# Designing a nanobody against a Spo0A C-terminal domain protein

The target is a sporulation initiation factor Spo0A C-terminal domain-containing protein from Lachnospiraceae.

Target sequence: MTKMTKEDALIREIFEPGRKGTQALASAVREAGKLLFEERVAMDDILVTKDIYPVVARQLGKDSRNIARQVERLANQCWDGMDEEQKKRYIGKELKDIRAPKDVIFYLAFYVRFRQGFYRVLEKEPGLLFGKRDS

Starting nanobody, numbered sequentially along the chain: EVQLVESGGGLVQPGGSLRLSCAASGSDFEPLVAAWYRQAPGKGRELVAGIGESGSTVYADSVKGRFTISRDNAKNTLYLQMNSLRPEDTAVYYCAFELLSRVTGRIRRYWGQGTLVTVSS

Modelled complex:
Amino acid sequence: MTKMTKEDALIREIFEPGRKGTQALASAVREAGKLLFEERVAMDDILVTKDIYPVVARQLGKDSRNIARQVERLANQCWDGMDEEQKKRYIGKELKDIRAPKDVIFYLAFYVRFRQGFYRVLEKEPGLLFGKRDS
Amino acid sequence: EVQLVESGGGLVQPGGSLRLSCAASGSDFEPLVAAWYRQAPGKGRELVAGIGESGSTVYADSVKGRFTISRDNAKNTLYLQMNSLRPEDTAVYYCAFELLSRVTGRIRRYWGQGTLVTVSS
């Protein structure tokens, strides 16, 4: 039995308990975290269709286009399903009048890494968006 | 659309100072972070300094203690005060803003055109 990852646990926290078919989103969030925080790739330099979806597709033994559609559907559901308190917690800002499901993967990757919302982390660590050379 | 206009580059002797400016114009965005990058001939573009909306900063080790990044949110302007300049600081300097677009809902980095700084005797 595969051990539940931090990404799986977070996704289950946001979605209804027992919701199936969320593994593709959890895997995408984990891959984004590796790119952002292990490989130190700047967020703007990550192309999800080239850098994330094919890797997730290989990991799950599925076609890359199917993974892209599945992740995008799940990201939309995740964004639309969060109320304002959840957005404050997981994203760190209400983002009223803004719909941003395409960045959900990155918002959640930050939360997994720091246990703080993306905007709250950036108040203290602005360099995280620009990519890093050895400091 | 966001447009960035840099100024303040030029030729300066070692030990001298320059102050770079970058004015941002545009609407329908939520600011996040801003930065100065530089690119020397034949080299990759590297982060020089970054600043968050609340004023928190980060610096490349090679410029700490010599360069100061600042911003004026009322003017949407980013500055880089460069003191004790060295020949190895010679590069094209670029400003960048990371913004959340209210139109697209995406975080994007916007670049200026670049301003040349030459440090030479």

All structures here are models, and all effects on binding are estimates untested by experiment.

## Mutant 1: G105D

As a variant of the starting design, our first incumbent, G105D is predicted to be a much weaker binder. Gly105 in CDR3 lies lightly against target Ile98, Arg99, Ala100 and Asp103. With aspartate, the model finds no reliable binding arrangement. This version of the loop may depend on glycine's small size or flexibility.

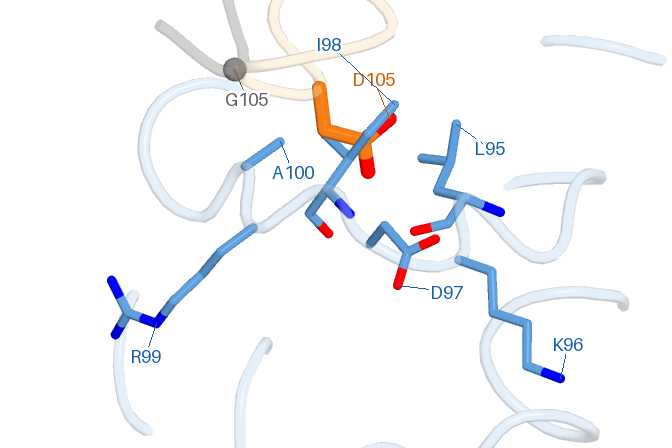
G105D laid onto the earlier pose near target Leu95 to Ala100, with the old side chain gray, the new one orange and target residues blue. These views use one predicted model apiece and draw its polar contacts as dashes; a bond that most other predictions lack is treated as absent in the text.

## Mutant 2: L32K

With L32K, the binder is expected to bind far less tightly. Leu32 in CDR1 rests against target Tyr119, whereas the lysine mutant cannot be placed with confidence. A positive charge probably suits this nonpolar contact poorly, especially near target Lys93.

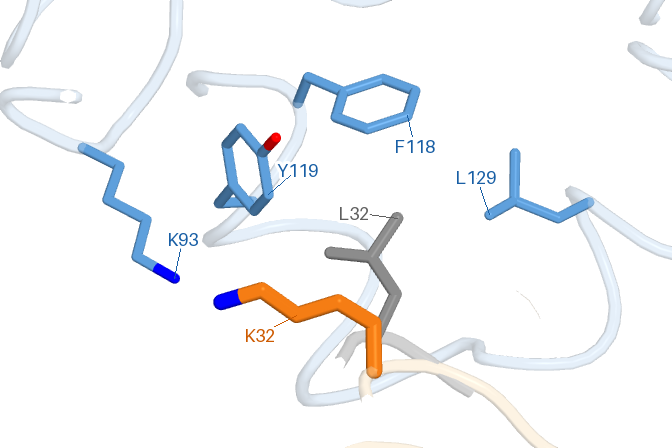
L32K laid onto the earlier pose, with target Lys93, Phe118, Tyr119 and Leu129.

## Mutant 3: R108P

Adding R108P should make binding much weaker. Arg108 in CDR3 only grazes target Asp44, yet no dependable pose survives its replacement. Proline restricts the backbone and may distort the neighboring binder residues Ile107 and Arg109, which both hydrogen-bond to the target.

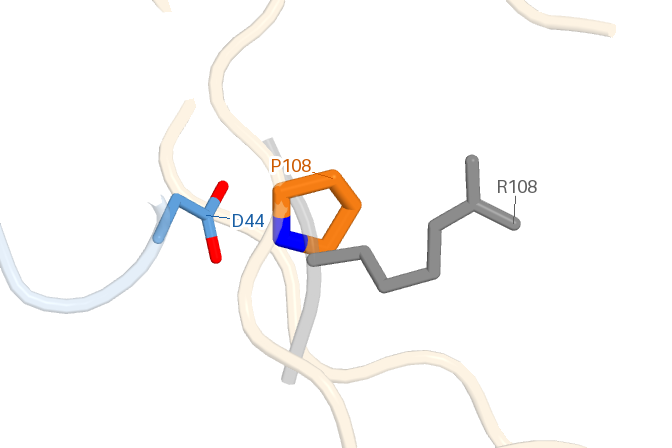
R108P beside target Asp44.

## Mutant 4: E98Y

E98Y seems to help predicted binding and becomes the incumbent. Glu98 in CDR3 touches target Leu129 and Phe130 but holds a negative charge close to target Asp44. Tyrosine lies against all of these and hydrogen-bonds to the Leu129 backbone. Binder Arg108 and Arg109 also gain salt bridges to target Asp44 and Asp45, respectively. The benefit plausibly combines relief of repulsion with a better fit to the hydrophobic surface.

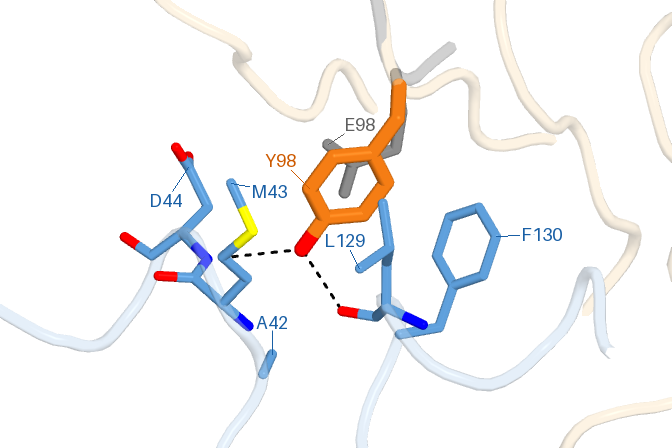
E98Y among target Ala42, Met43, Asp44, Leu129 and Phe130.

## Mutant 5: V33Y/I51P/T104G/R109T

Set against the incumbent, V33Y/I51P/T104G/R109T is a much weaker binder by prediction. Val33 in CDR1 nestles among target Leu122, Pro126, Leu129 and Phe130. Ile51 in CDR2 skims target Pro126, while in CDR3 Thr104 skims Lys102 and Arg109 pairs with Asp45. The mutant has no trustworthy pose. Crowding by tyrosine or backbone strain from proline could be responsible, but the causes cannot be separated.

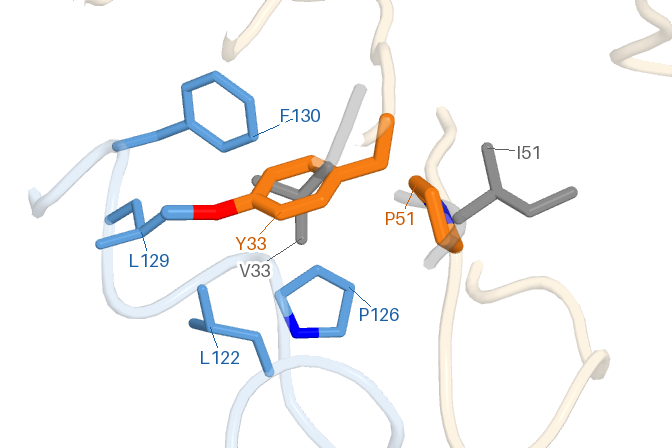
V33Y and I51P near target Leu122, Pro126, Leu129 and Phe130.

## Mutant 6: S54N/Y98R/R102G/G105D

As a result of S54N/Y98R/R102G/G105D, predicted affinity decreases sharply. Arg98 forms a salt bridge with target Asp44 but lacks tyrosine's hydrogen bond to Leu129. Asn54 in CDR2, like serine, hardly reaches target Glu123, and Gly102 and Asp105 in CDR3 make no lasting contact. The pose moves, breaking the salt bridge from binder Glu30 to target Lys93. A well-matched charge does not guarantee a better interface.

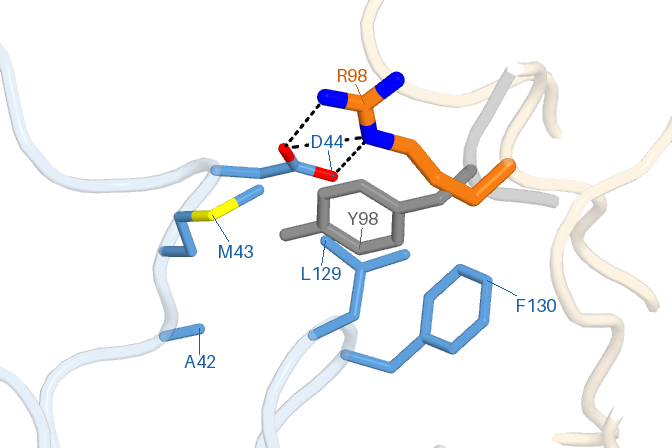
Y98R with target Ala42, Met43, Asp44, Leu129 and Phe130.

## Mutant 7: S56Y/Y98L/I107L/R109N

As a variant of the incumbent, S56Y/Y98L/I107L/R109N is computed to bind much more weakly. In CDR2, Tyr56 trades serine's hydrogen bond to the target Glu123 backbone for contact with Lys124. In CDR3, Leu98 reaches only target Leu129, Leu107 gives up Met43 and the backbone hydrogen bond to Asp103, and Asn109 hydrogen-bonds to Asp44 but loses the Asp45 salt bridge. Any of these losses may contribute.

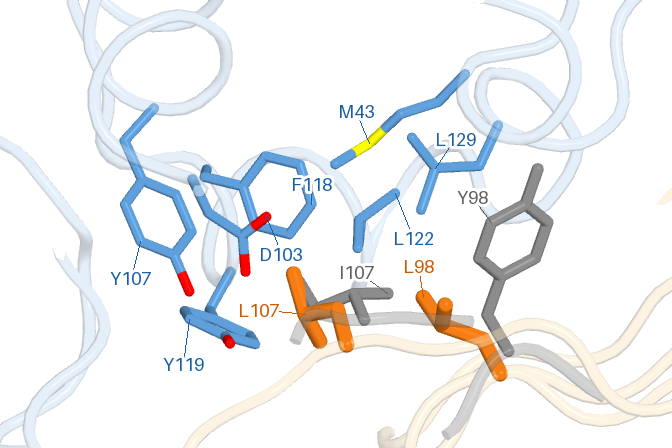
I107L and Y98L with target Met43, Asp103, Tyr107, Phe118, Tyr119, Leu122 and Leu129.

## Mutant 8: V58F

With V58F, the binder is expected to bind far less tightly. Val58 in CDR2 just brushes target Gly127, while phenylalanine spreads across Pro126, Gly127, Phe130 and Lys132. However, the nanobody shifts: its Val33 leaves target Leu122, and its Ile107 loses the hydrogen bond to Asp103. In this background, the ring seems to fit at the expense of contacts elsewhere.

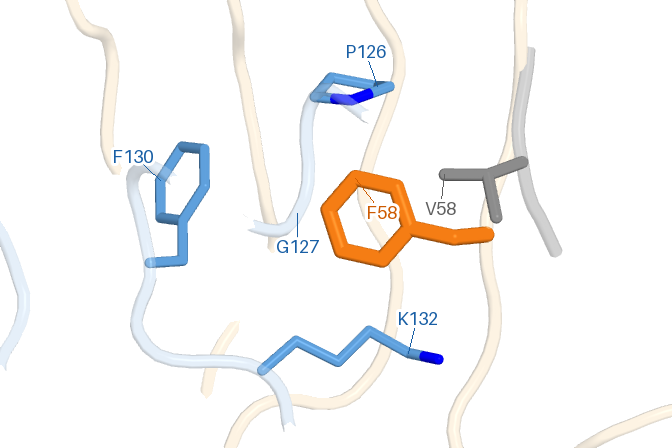
V58F with target Pro126, Gly127, Phe130 and Lys132.

## Mutant 9: S54L

Adding S54L should make binding tighter, and it joins E98Y in the incumbent. Ser54 in CDR2 scarcely meets target Glu123, whereas leucine settles against it, although binder Arg106 loses touch with target Lys102. Glutamate has a nonpolar stem beneath its charged tip, which leucine may help to cover.

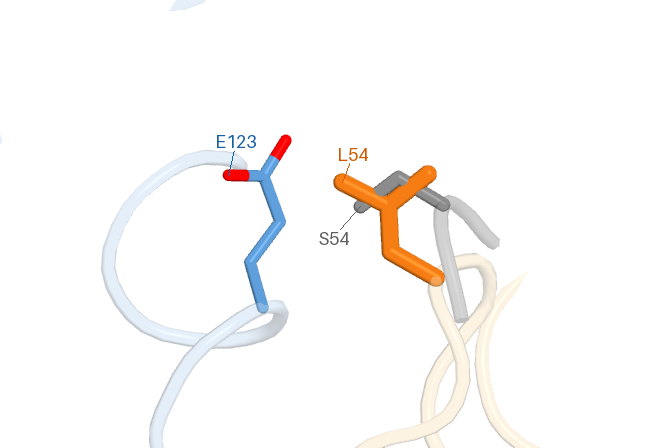
S54L beside target Glu123.

## Mutant 10: G105D

In this newer background, G105D seems to hurt predicted binding, though a pose now forms. Glycine's faint contacts give way to contact with target Leu95 and hydrogen bonds to the Lys96 and Asp97 backbone. Meanwhile, binder Tyr98 and Ile107 lose hydrogen bonds to target Met43 and Asp103, respectively. Here the trade appears unfavorable.

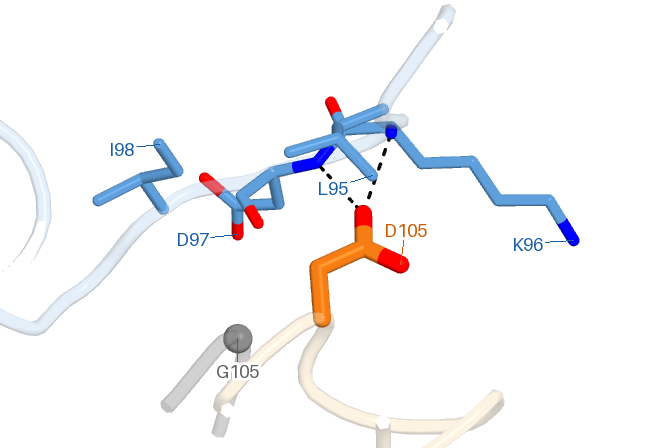
G105D with target Leu95, Lys96, Asp97 and Ile98.

## Mutant 11: R109L

The R109L variant is predicted to bind about as well as the incumbent, which stays. Leucine gives up the salt bridge to target Asp45, but keeps the backbone hydrogen bond to Asp44 and reaches Phe130. That salt bridge thus appears replaceable, perhaps offset by the nonpolar contact or by a new pairing of binder Glu53 with target Lys93.

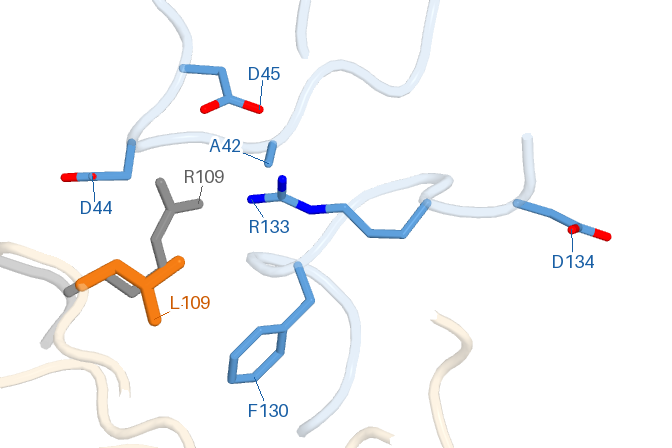
R109L with target Ala42, Asp44, Asp45, Phe130, Arg133 and Asp134.

## Mutant 12: E30Q/A96Q/Y98F/G105N

As a result of E30Q/A96Q/Y98F/G105N, computed affinity falls steeply, and no credible pose emerges. Gln30 in CDR1 lacks the charge that pairs with target Lys93, and Phe98 lacks tyrosine's hydrogen-bonding hydroxyl. Gln96 and Asn105 add bulk to CDR3 near target Phe130 and Ile98, respectively. Each is a plausible liability, but none is isolated.

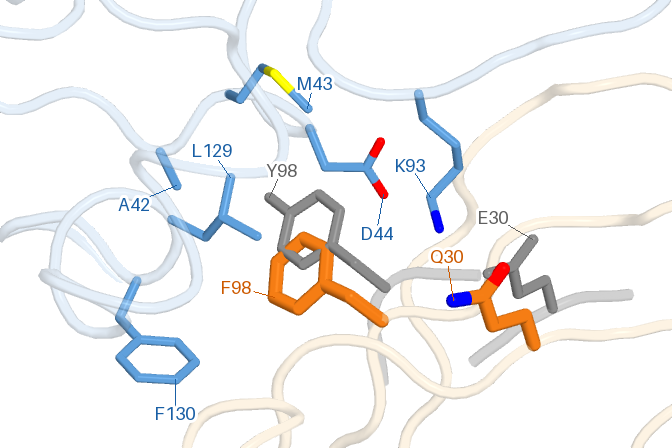
Y98F and E30Q with target Ala42, Met43, Asp44, Lys93, Leu129 and Phe130.

## Mutant 13: R109N

As a variant of the incumbent, R109N is a weaker binder in the model. Asparagine still touches target Asp44 but loses both the backbone hydrogen bond to it and the Asp45 salt bridge. Binder Tyr37, in the framework, also loses its hydrogen bond to target Phe130. Unlike leucine, this short polar residue seems to offer little in return for arginine.

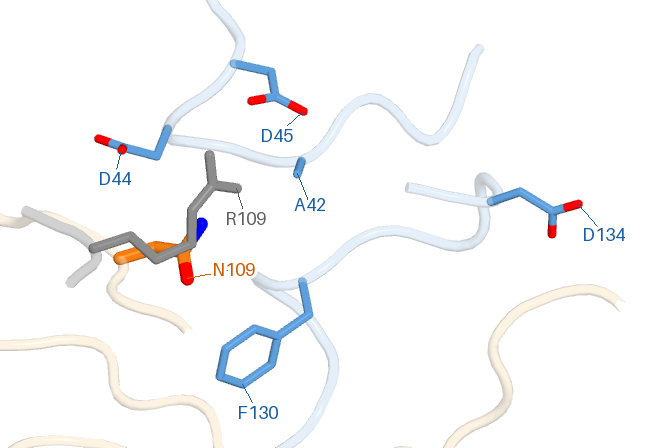
R109N with target Ala42, Asp44, Asp45, Phe130 and Asp134.

## Mutant 14: S56D

With S56D, the binder is expected to bind much less tightly. Ser56 hydrogen-bonds to the target Glu123 backbone and touches Pro126, while aspartate contacts only Lys124. Serine's hydroxyl can donate a hydrogen bond to a backbone carbonyl, and a charged aspartate side chain cannot. Tyrosine also lost this bond, suggesting that short reach matters too.

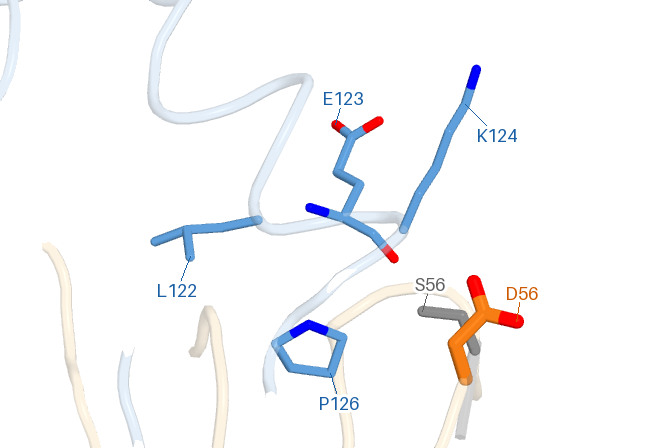
S56D with target Leu122, Glu123, Lys124 and Pro126.

## Mutant 15: I51L

Adding I51L should make binding far weaker. Both residues make only glancing contact with target Pro126, so direct contacts do not explain the result. Elsewhere, binder Val33 leaves target Leu129, and binder Tyr37 and Arg109 lose hydrogen bonds to Phe130 and Asp44, respectively. Isoleucine may support the shape of the binding face from within.

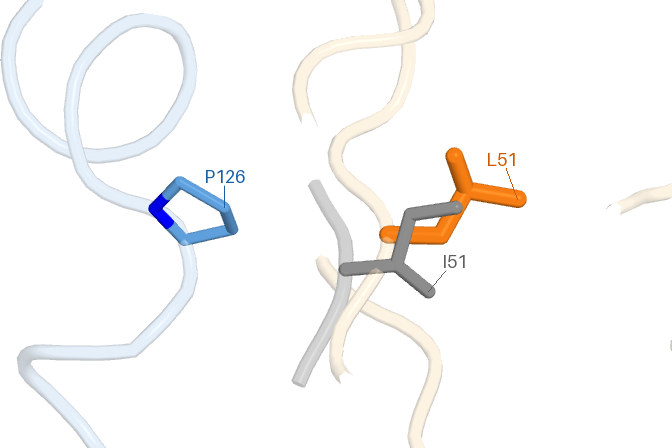
I51L near target Pro126.

## Mutant 16: L32I/A34M/V58F/G105D

L32I/A34M/V58F/G105D seems to help predicted binding and becomes the incumbent. In CDR1, Ile32 keeps the contact with target Tyr119, and Met34, like alanine, only grazes Phe130. Phe58 covers target Pro126, Gly127 and Phe130, while Asp105 meets Leu95 and hydrogen-bonds to the Lys96 backbone. Binder Leu100 gains contact with target Lys93 and Tyr119, and binder Ile107 keeps its bond to Asp103, although it leaves Met43.

V58F and G105D each lower predicted binding when tried alone, so their effects appear to depend on context. The CDR1 mutations may help accommodate them, but no single mutation can take the credit.

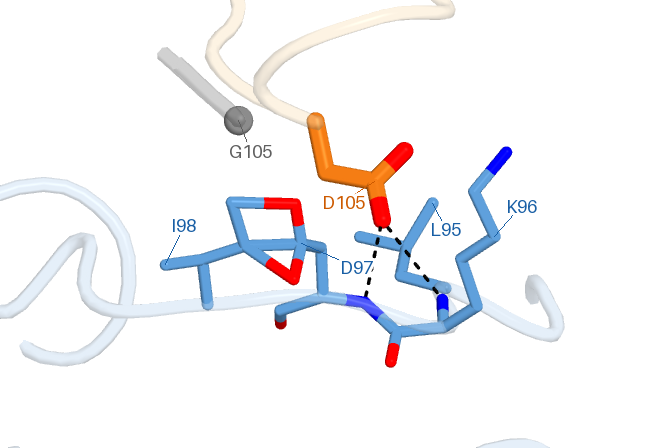
G105D with target Leu95, Lys96, Asp97 and Ile98.

## What the target wants

The best design carries L32I/A34M/S54L/V58F/E98Y/G105D and is predicted to bind far better than the start, with a confidently modeled interface.

Final sequence: EVQLVESGGGLVQPGGSLRLSCAASGSDFEPIVMAWYRQAPGKGRELVAGIGELGSTFYADSVKGRFTISRDNAKNTLYLQMNSLRPEDTAVYYCAFYLLSRVTDRIRRYWGQGTLVTVSS

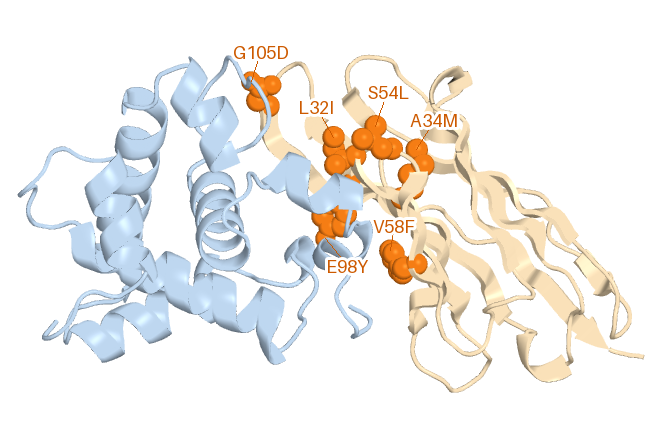
The final complex, with the target pale blue, the binder pale orange and side chains that differ from the start as orange spheres.

The predictions favor nonpolar cover for target Pro126, Leu129 and Phe130, supplied by binder Val33, Ala35, Tyr37, Leu47, Phe58 and Tyr98. Tyrosine suits binder position 98 because it can also hydrogen-bond to the target backbone. Aliphatic residues at binder positions 32 and 100 meet target Tyr119, Ile107 meets Phe118, and Leu54 lies along Glu123.

Among polar contacts, the favored design keeps binder Glu30 paired with target Lys93 and a small hydroxyl at position 56 for the Glu123 backbone. It also keeps backbone hydrogen bonds from binder positions 107 and 109 to target Asp103 and Asp44, with arginine or leucine serving at 109.

In the binder, the models disfavor glutamate at 98, lysine at 32, leucine at 51, aspartate at 56, proline at 108 and asparagine at 109. They favor Phe58 and Asp105 only in combination, alongside Ile32 and Met34, so judge each new contact by what happens to the rest of the interface.